Student: How does a small protein grip a surface that mixes oily side chains, charged groups and a strand's exposed backbone? The target is a phosphoglycerate mutase from the PVC group.

Target sequence: MKTVHLIMVRHGETVWNTEKRHQGHLDSPLTKTGQAQGQALAERLAGFNLQAIYSSDLMRALDTARLIDPHRQLPIQSDTRLRERHFGIFQGLTLEEVRLRYPFEYERHQSHDPDYVIPGGESLRQFYRRTTEAFAELVGRQEEGTILAVTHGGVLVNQFKHVLDIPLEAHRRFSMLNTSVNIFSFSNGRWMLETWGDSQHLVDMEALDEL

Starting minibinder: SIDNPKVKETLEVEGVPLSDDVLEAYFEVREKALELLKEIRGFNGEVILNNRRVRTDEGNIYNVAVKVHRTEDGDFDVLFIVRLLRTKEEIENS

Here is the predicted structure of the unmutated complex.
Amino acid sequence: MKTVHLIMVRHGETVWNTEKRHQGHLDSPLTKTGQAQGQALAERLAGFNLQAIYSSDLMRALDTARLIDPHRQLPIQSDTRLRERHFGIFQGLTLEEVRLRYPFEYERHQSHDPDYVIPGGESLRQFYRRTTEAFAELVGRQEEGTILAVTHGGVLVNQFKHVLDIPLEAHRRFSMLNTSVNIFSFSNGRWMLETWGDSQHLVDMEALDEL
Amino acid sequence: SIDNPKVKETLEVEGVPLSDDVLEAYFEVREKALELLKEIRGFNGEVILNNRRVRTDEGNIYNVAVKVHRTEDGDFDVLFIVRLLRTKEEIENS
């Protein structure tokens, strides 16, 4: 019986995280806190025997991945399928700015209609399909062992909902700390959630409110 | 049952006394966990969901965690764990 473990992590804190701006396919740099988070994560992950390291190709994810593997023991394999949801016209804006500038699109977005396509972006369903299909393919490359994926909050939510069979339109009722560790397993075509929200490496940081 | 699951709750406490801040965090974690369980349609086994760290007025850090087990009957056994992580003294000396 062969089991593949998937460790998924959200990139470190970025400037736009602190400003509460939609990033999507745009980038902002890691903050000093975000860099420290990545360094702490590297120590947390040092005990795992990784078979492969994947990352979203967006710089915030790649920068975090580079902090995790400072000795270049495995190549970081970037993959555009692991990108955050494309937020189209919302990108760069806070939720309040979206509400004021795009009231109709705001209302559609807040309805959690999984098929609503943000102009210039993608729907929740399009986003969900590409990310969950990507991880099924990535775990399928391995017979067994552990792989790491450095990615984004929305991507983690998609996988969480997929594995727990939660409806796509359900509201997210949990917070997600940058660099928290989330572990899934895949065996015989079936996913299991092993660990969600492990933040032991963040105890001495500004990560005290995870909900 | 799967269609109408019962939820059996247990609370473990590893740190005394519990401050108002820790209790408030526990109740918030509990409410959100119970709401989330209503949305879970497929799940077997055990998982740790939602952690919340709380810094108390006394300067201690506690963790509030939730372990969820879905029984063969489709019901949920939910364990809330409140654990002292760091004392004020340990934080000031680190």

Tutor: It has to cover nonpolar surface while giving partners to polar groups that lose their water. All structures and binding effects here are computed, not measured. Residues numbered up to 94 in this discussion are the binder's, and higher numbers are the target's. Initially, L36 in the binder's first helix and L49 in its second strand rest on target F160, while E35 and E39 form salt bridges with R173. Each round mutates the best design so far, the parent.

Student: What does N50R/R52E do in that strand?

Tutor: It ranks far worse. N50 only grazes target F174 and W196, as R52 does L211, and the variant has no reliable pose. A charge beside aromatic surface may be costly, but the reversal at 52 could also be responsible.

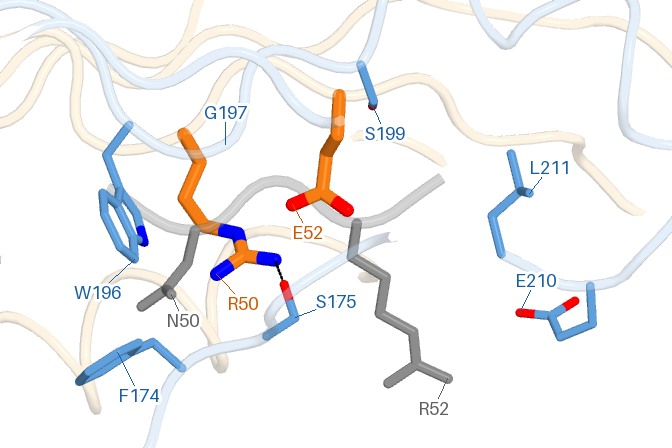
N50R/R52E near target F174, W196 and L211, with old side chains gray, new ones orange and target residues blue. The close-ups each come from a single predicted structure, whose polar contacts are dashed; the text goes by what most predictions agree on, which may be fewer bonds.

Student: And R41Y/N50L/I61L, spanning a loop and two strands?

Tutor: This is a much poorer predicted binder, with no dependable placement. In the parent, R41 lies against target D165 and P167 and shares a backbone hydrogen bond with D165, while N50 and I61 make only glancing contact. Disturbing the loop is a possible cause, though no mutation is isolated.

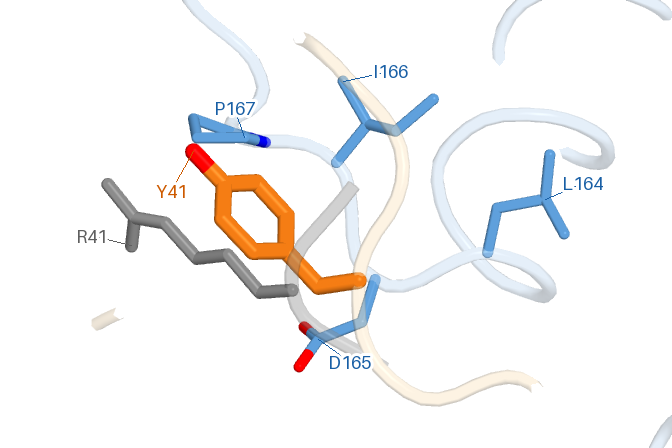
R41Y laid onto the parent's pose, near target L164, D165, I166 and P167.

Student: What about K32N in the first helix?

Tutor: It is predicted to improve binding greatly and becomes the parent. Both side chains merely brush target R173 and L211, so contacts don't explain the gain. Removing a positive charge near R173 may relieve repulsion.

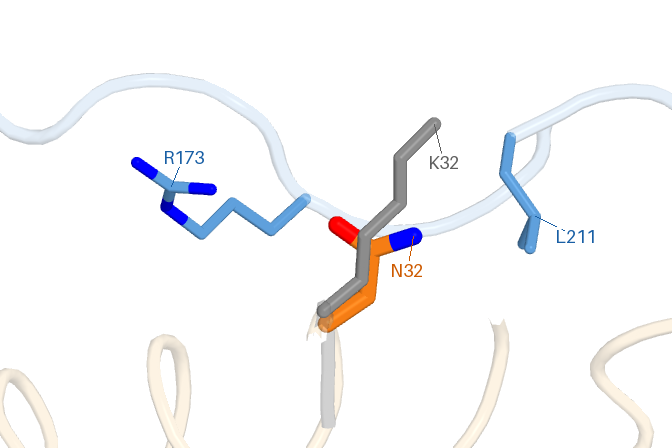
K32N beside target R173 and L211.

Student: Does I91K in the second helix matter?

Tutor: It is predicted to be neutral, so the parent stays. I91 has no lasting contact, and lysine just reaches target D204. Binder R52 also loses its salt bridge to D209, without evident net cost.

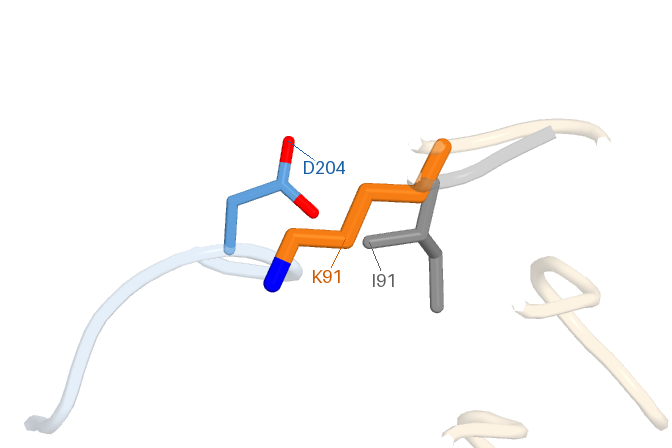
I91K near target D204.

Student: How does L36D fare, back in the first helix?

Tutor: It is predicted to be strongly deleterious. Leucine nestles against target F160 and F174, whereas aspartate leaves no credible pose. It probably sacrifices hydrophobic contact and puts a carboxylate where little can compensate for lost water.

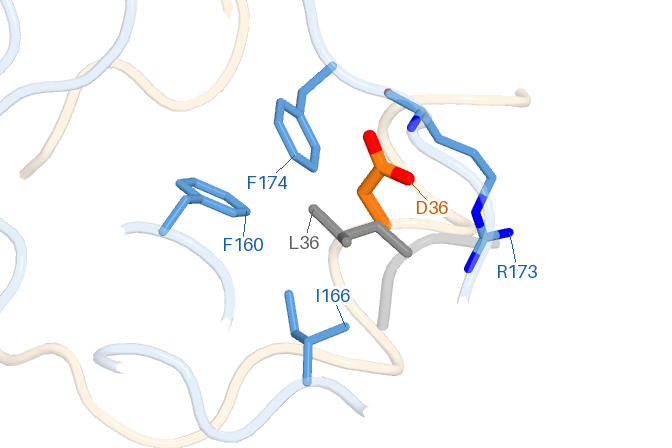
L36D among target F160, I166, R173 and F174.

Student: What follows from L49T/N50L/S94Q, in the second strand and at the tail?

Tutor: This ranks better and is carried forward. L49 had covered target F160; now L50, replacing a marginal asparagine, covers F160 and W196, while T49 makes backbone hydrogen bonds with E194 and W196. Binder I48 trades its W196 backbone bond for contacts with L164 and L193, V47 loosens from L193, and E46 meets M192. Q94 skims D204, which serine did not steadily reach. The strand seems to shift its pairing, but no single mutation earns the credit. N50L also appeared in the unsuccessful second round, so its companions matter.

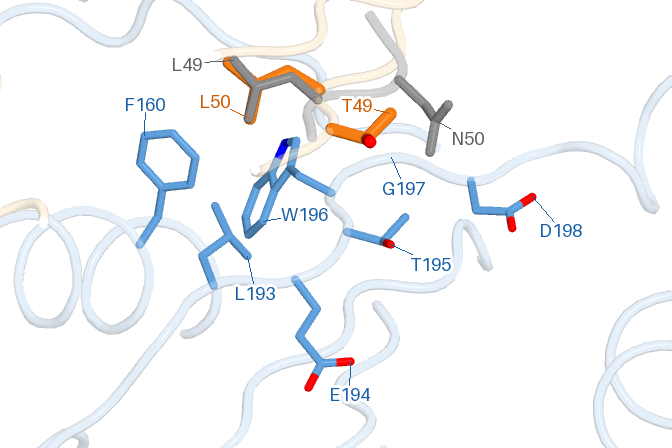
L49T/N50L with target F160, E194 and W196.

Student: And N51H/R53F, further along the strand?

Tutor: It is predicted to impair binding severely. Histidine keeps the backbone pairing with target W196 but loses asparagine's additional bond there and its G197 contact. R53 had lain against L177 and L202 and bonded to the backbones of L202 and M205. Phenylalanine cannot make those bonds and sits against D198, S199, Q200 and V203. Binder R55 also loses its E206 salt bridge. The broken polar network is the likely cause.

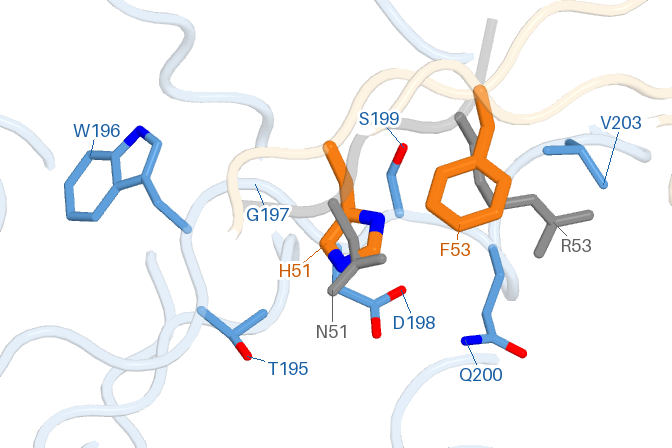
N51H/R53F near target W196, D198, S199 and V203, with the old binder laid onto the new pose.

Student: What does T49Q do?

Tutor: It ranks about the same, and threonine stays. Both residues pair with target E194 and W196 through the backbone, which may explain the tolerance.

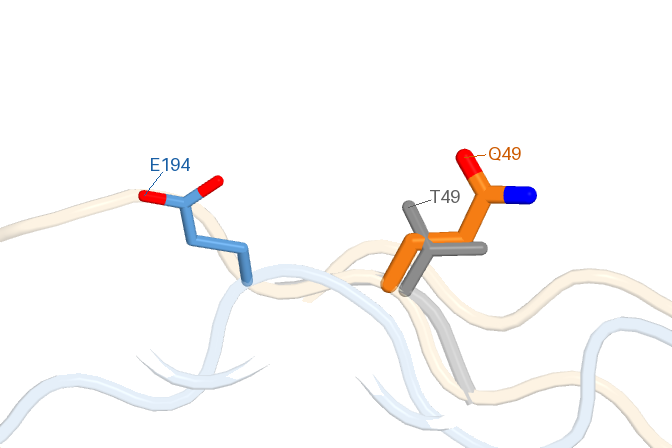
T49Q beside target E194.

Student: How about A33V/R52Q, in the first helix and second strand?

Tutor: That is a better predicted binder and the new parent. Valine reaches target F174, where alanine had no stable contact. Glutamine gives up arginine's D209 salt bridge and L211 contact, instead leaning on F174 and hydrogen bonding to S175, including its backbone. Binder N32 gains a bond to the R173 backbone, while I48 leaves L164. A closer fit around F174 plausibly outweighs the losses, with the mutations' shares unknown.

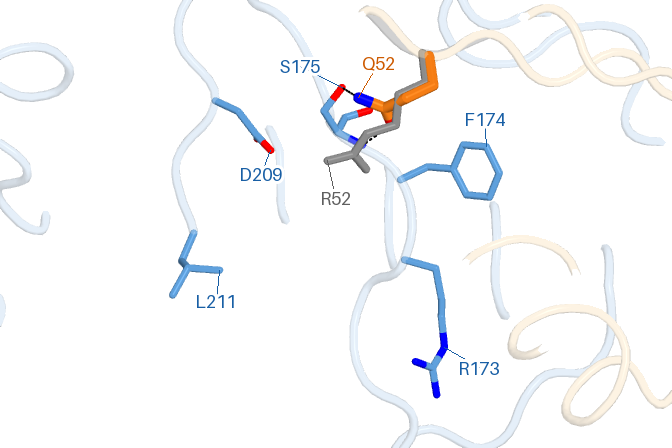
R52Q with target F174, S175, D209 and L211.

Student: What happens with R41K in the loop?

Tutor: Predicted binding is essentially unchanged, and the parent stands. Lysine retains the charge, the contact with target D165 and the backbone bond to L164, though not the one to D165.

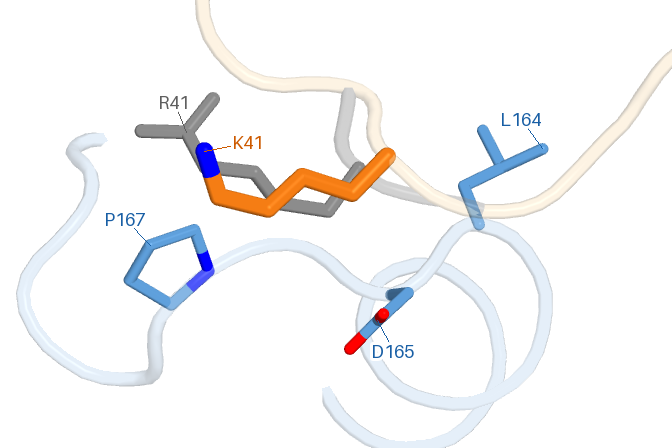
R41K near target L164, D165 and P167.

Student: And the loop pair R41K/E46D?

Tutor: It ranks level with the parent and is not kept. Here lysine bonds to the backbone of target D165 but not L164, and touches P167. The shorter aspartate loses E46's salt bridge to R190 and most contact with M192, suggesting that these are dispensable.

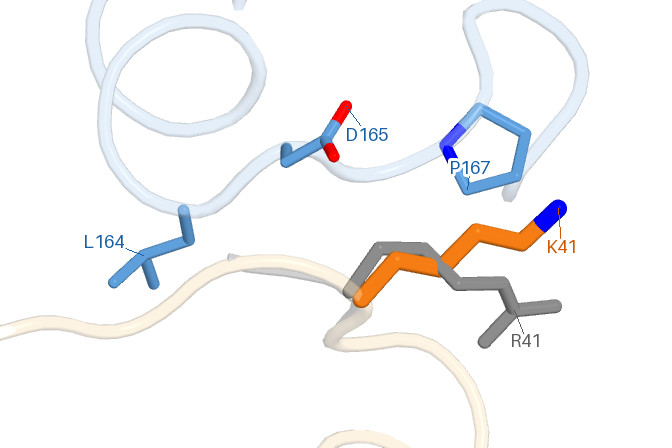
R41K from R41K/E46D, with target L164, D165 and P167.

Student: What of E39I/I40M/E46D, from the first helix into the loop?

Tutor: The set is predicted to be neutral, leaving the parent in place. I39 exchanges the salt bridge with target R173 for nonpolar contact with I166. M40 keeps L164 but drops I166, and D46 keeps M192 but drops R190. Elsewhere, N32 settles against R173 and F174, R55 meets L208, and Q52 leaves F174. Gains and losses may cancel.

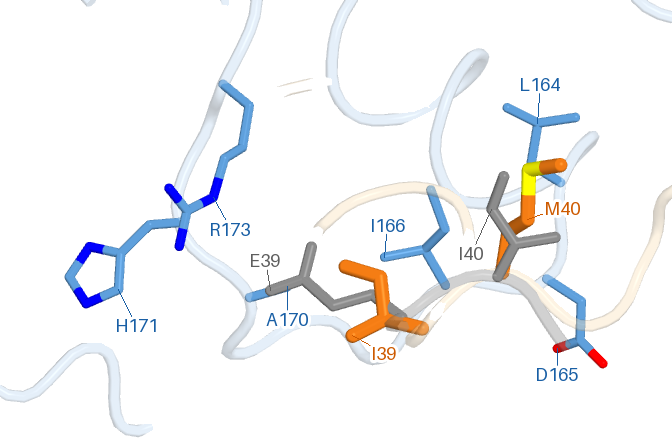
E39I/I40M near target L164, I166 and R173.

Student: How does E35K/E39N/E46Y compare, in the same region?

Tutor: It is a poorer predicted binder. K35 still lies against target R173, but now brings a like charge. N39 loses the R173 salt bridge and only skirts the nearby loop, while Y46 keeps M192 without the R190 bridge. Losing both bridges was tolerated in the previous round, so repulsion at 35 is the leading suspect, though it is not isolated.

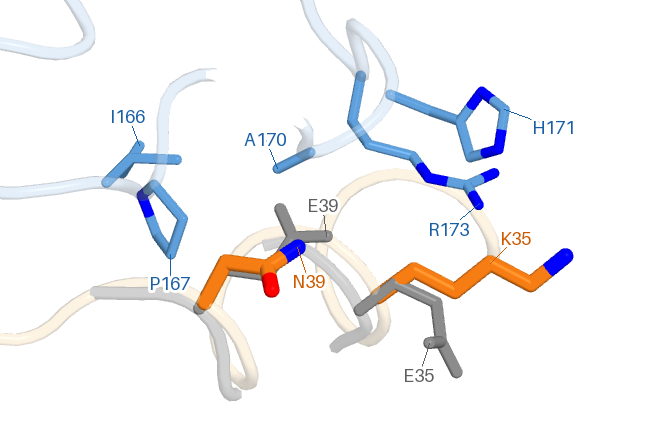
E35K/E39N with target I166, P167, A170 and R173.

Student: And V47F, just before the second strand?

Tutor: It ranks much the same and is set aside. Valine hardly contacts target L193 and E194, and the ring only grazes L193, so it apparently finds nothing to fill. Binder N51 loses its D198 contact.

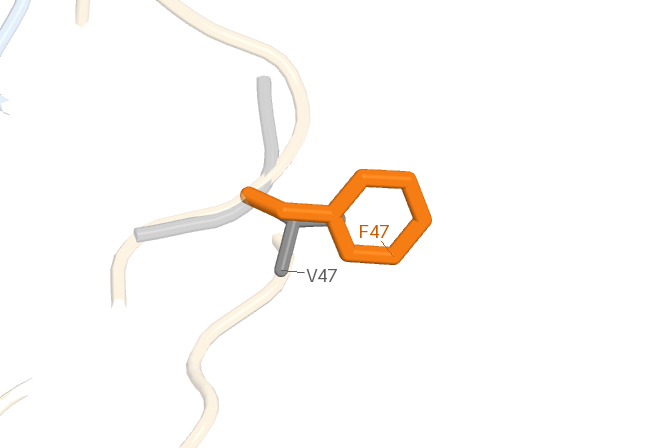
V47F, with no target residue close enough to draw.

Student: What does I40M do alone?

Tutor: It is predicted to be neutral, so isoleucine remains. Methionine loses target I166 but still covers L164, which may be enough.

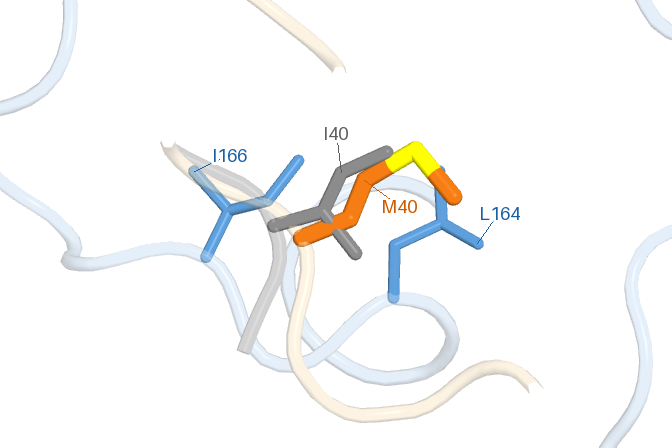
I40M beside target L164 and I166.

Student: And E39I/E46D without it?

Tutor: This is neither a better nor a poorer predicted binder, and the parent holds. I39 again swaps target R173 for I166, and D46 has no persistent contact. Neither the R173 nor the R190 salt bridge appears essential here.

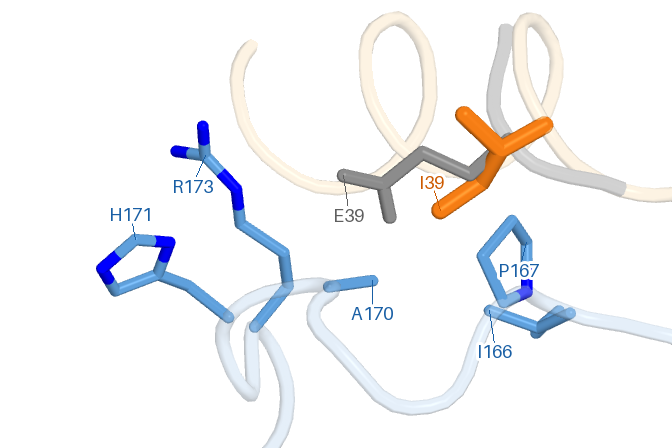
E39I near target I166 and R173.

Student: What about S19T, in a loop before the first helix?

Tutor: It ranks alongside the parent and is not adopted. Neither residue engages the target steadily, and a new contact between binder V54 and L211 brings no evident benefit.

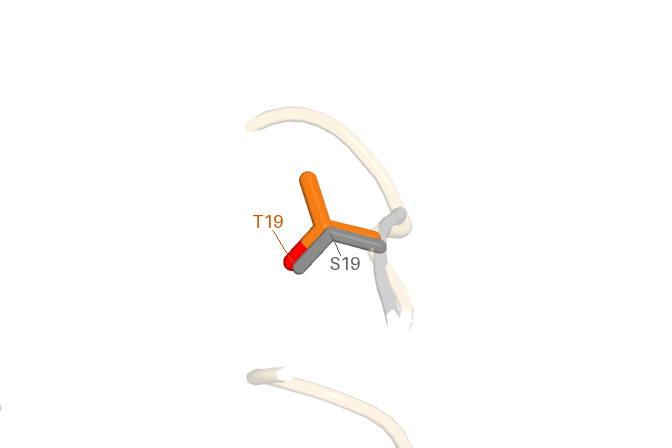
S19T, with no target residue near enough to show.

Student: Which design comes out best overall?

Tutor: The one carrying K32N/A33V/L49T/N50L/R52Q/S94Q. It ranks far better than the start, and its interface is confidently predicted.

Final sequence: SIDNPKVKETLEVEGVPLSDDVLEAYFEVRENVLELLKEIRGFNGEVITLNQRVRTDEGNIYNVAVKVHRTEDGDFDVLFIVRLLRTKEEIENQ

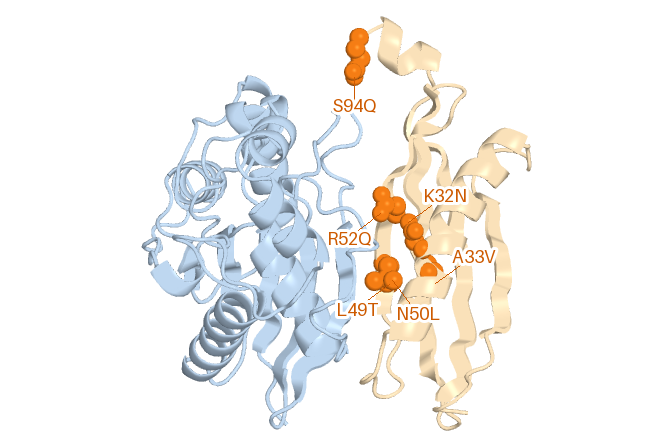
The final complex, with the target pale blue, the binder pale orange and side chains differing from the start as orange spheres.

Student: So what does this target want from a binder?

Tutor: The predictions favor nonpolar cover for target F160, F174 and W196, supplied by binder L36, L50 and V33, with the clearest evidence for L36. They favor a strand whose backbone pairs with E194 and W196 through positions 49 and 51, followed by hydrogen-bonding side chains: N51 toward W196, Q52 toward S175, and R53 toward S199, L202 and M205. Near R173, they prefer neutral asparagine to lysine at 32. Positions 39, 40, 41, 46 and 47 tolerate some substitutions without gain. The things to avoid are acidic substitution at 36 and, probably, positive charge facing R173 or aromatic replacements that dismantle the hydrogen bonds at 51 and 53.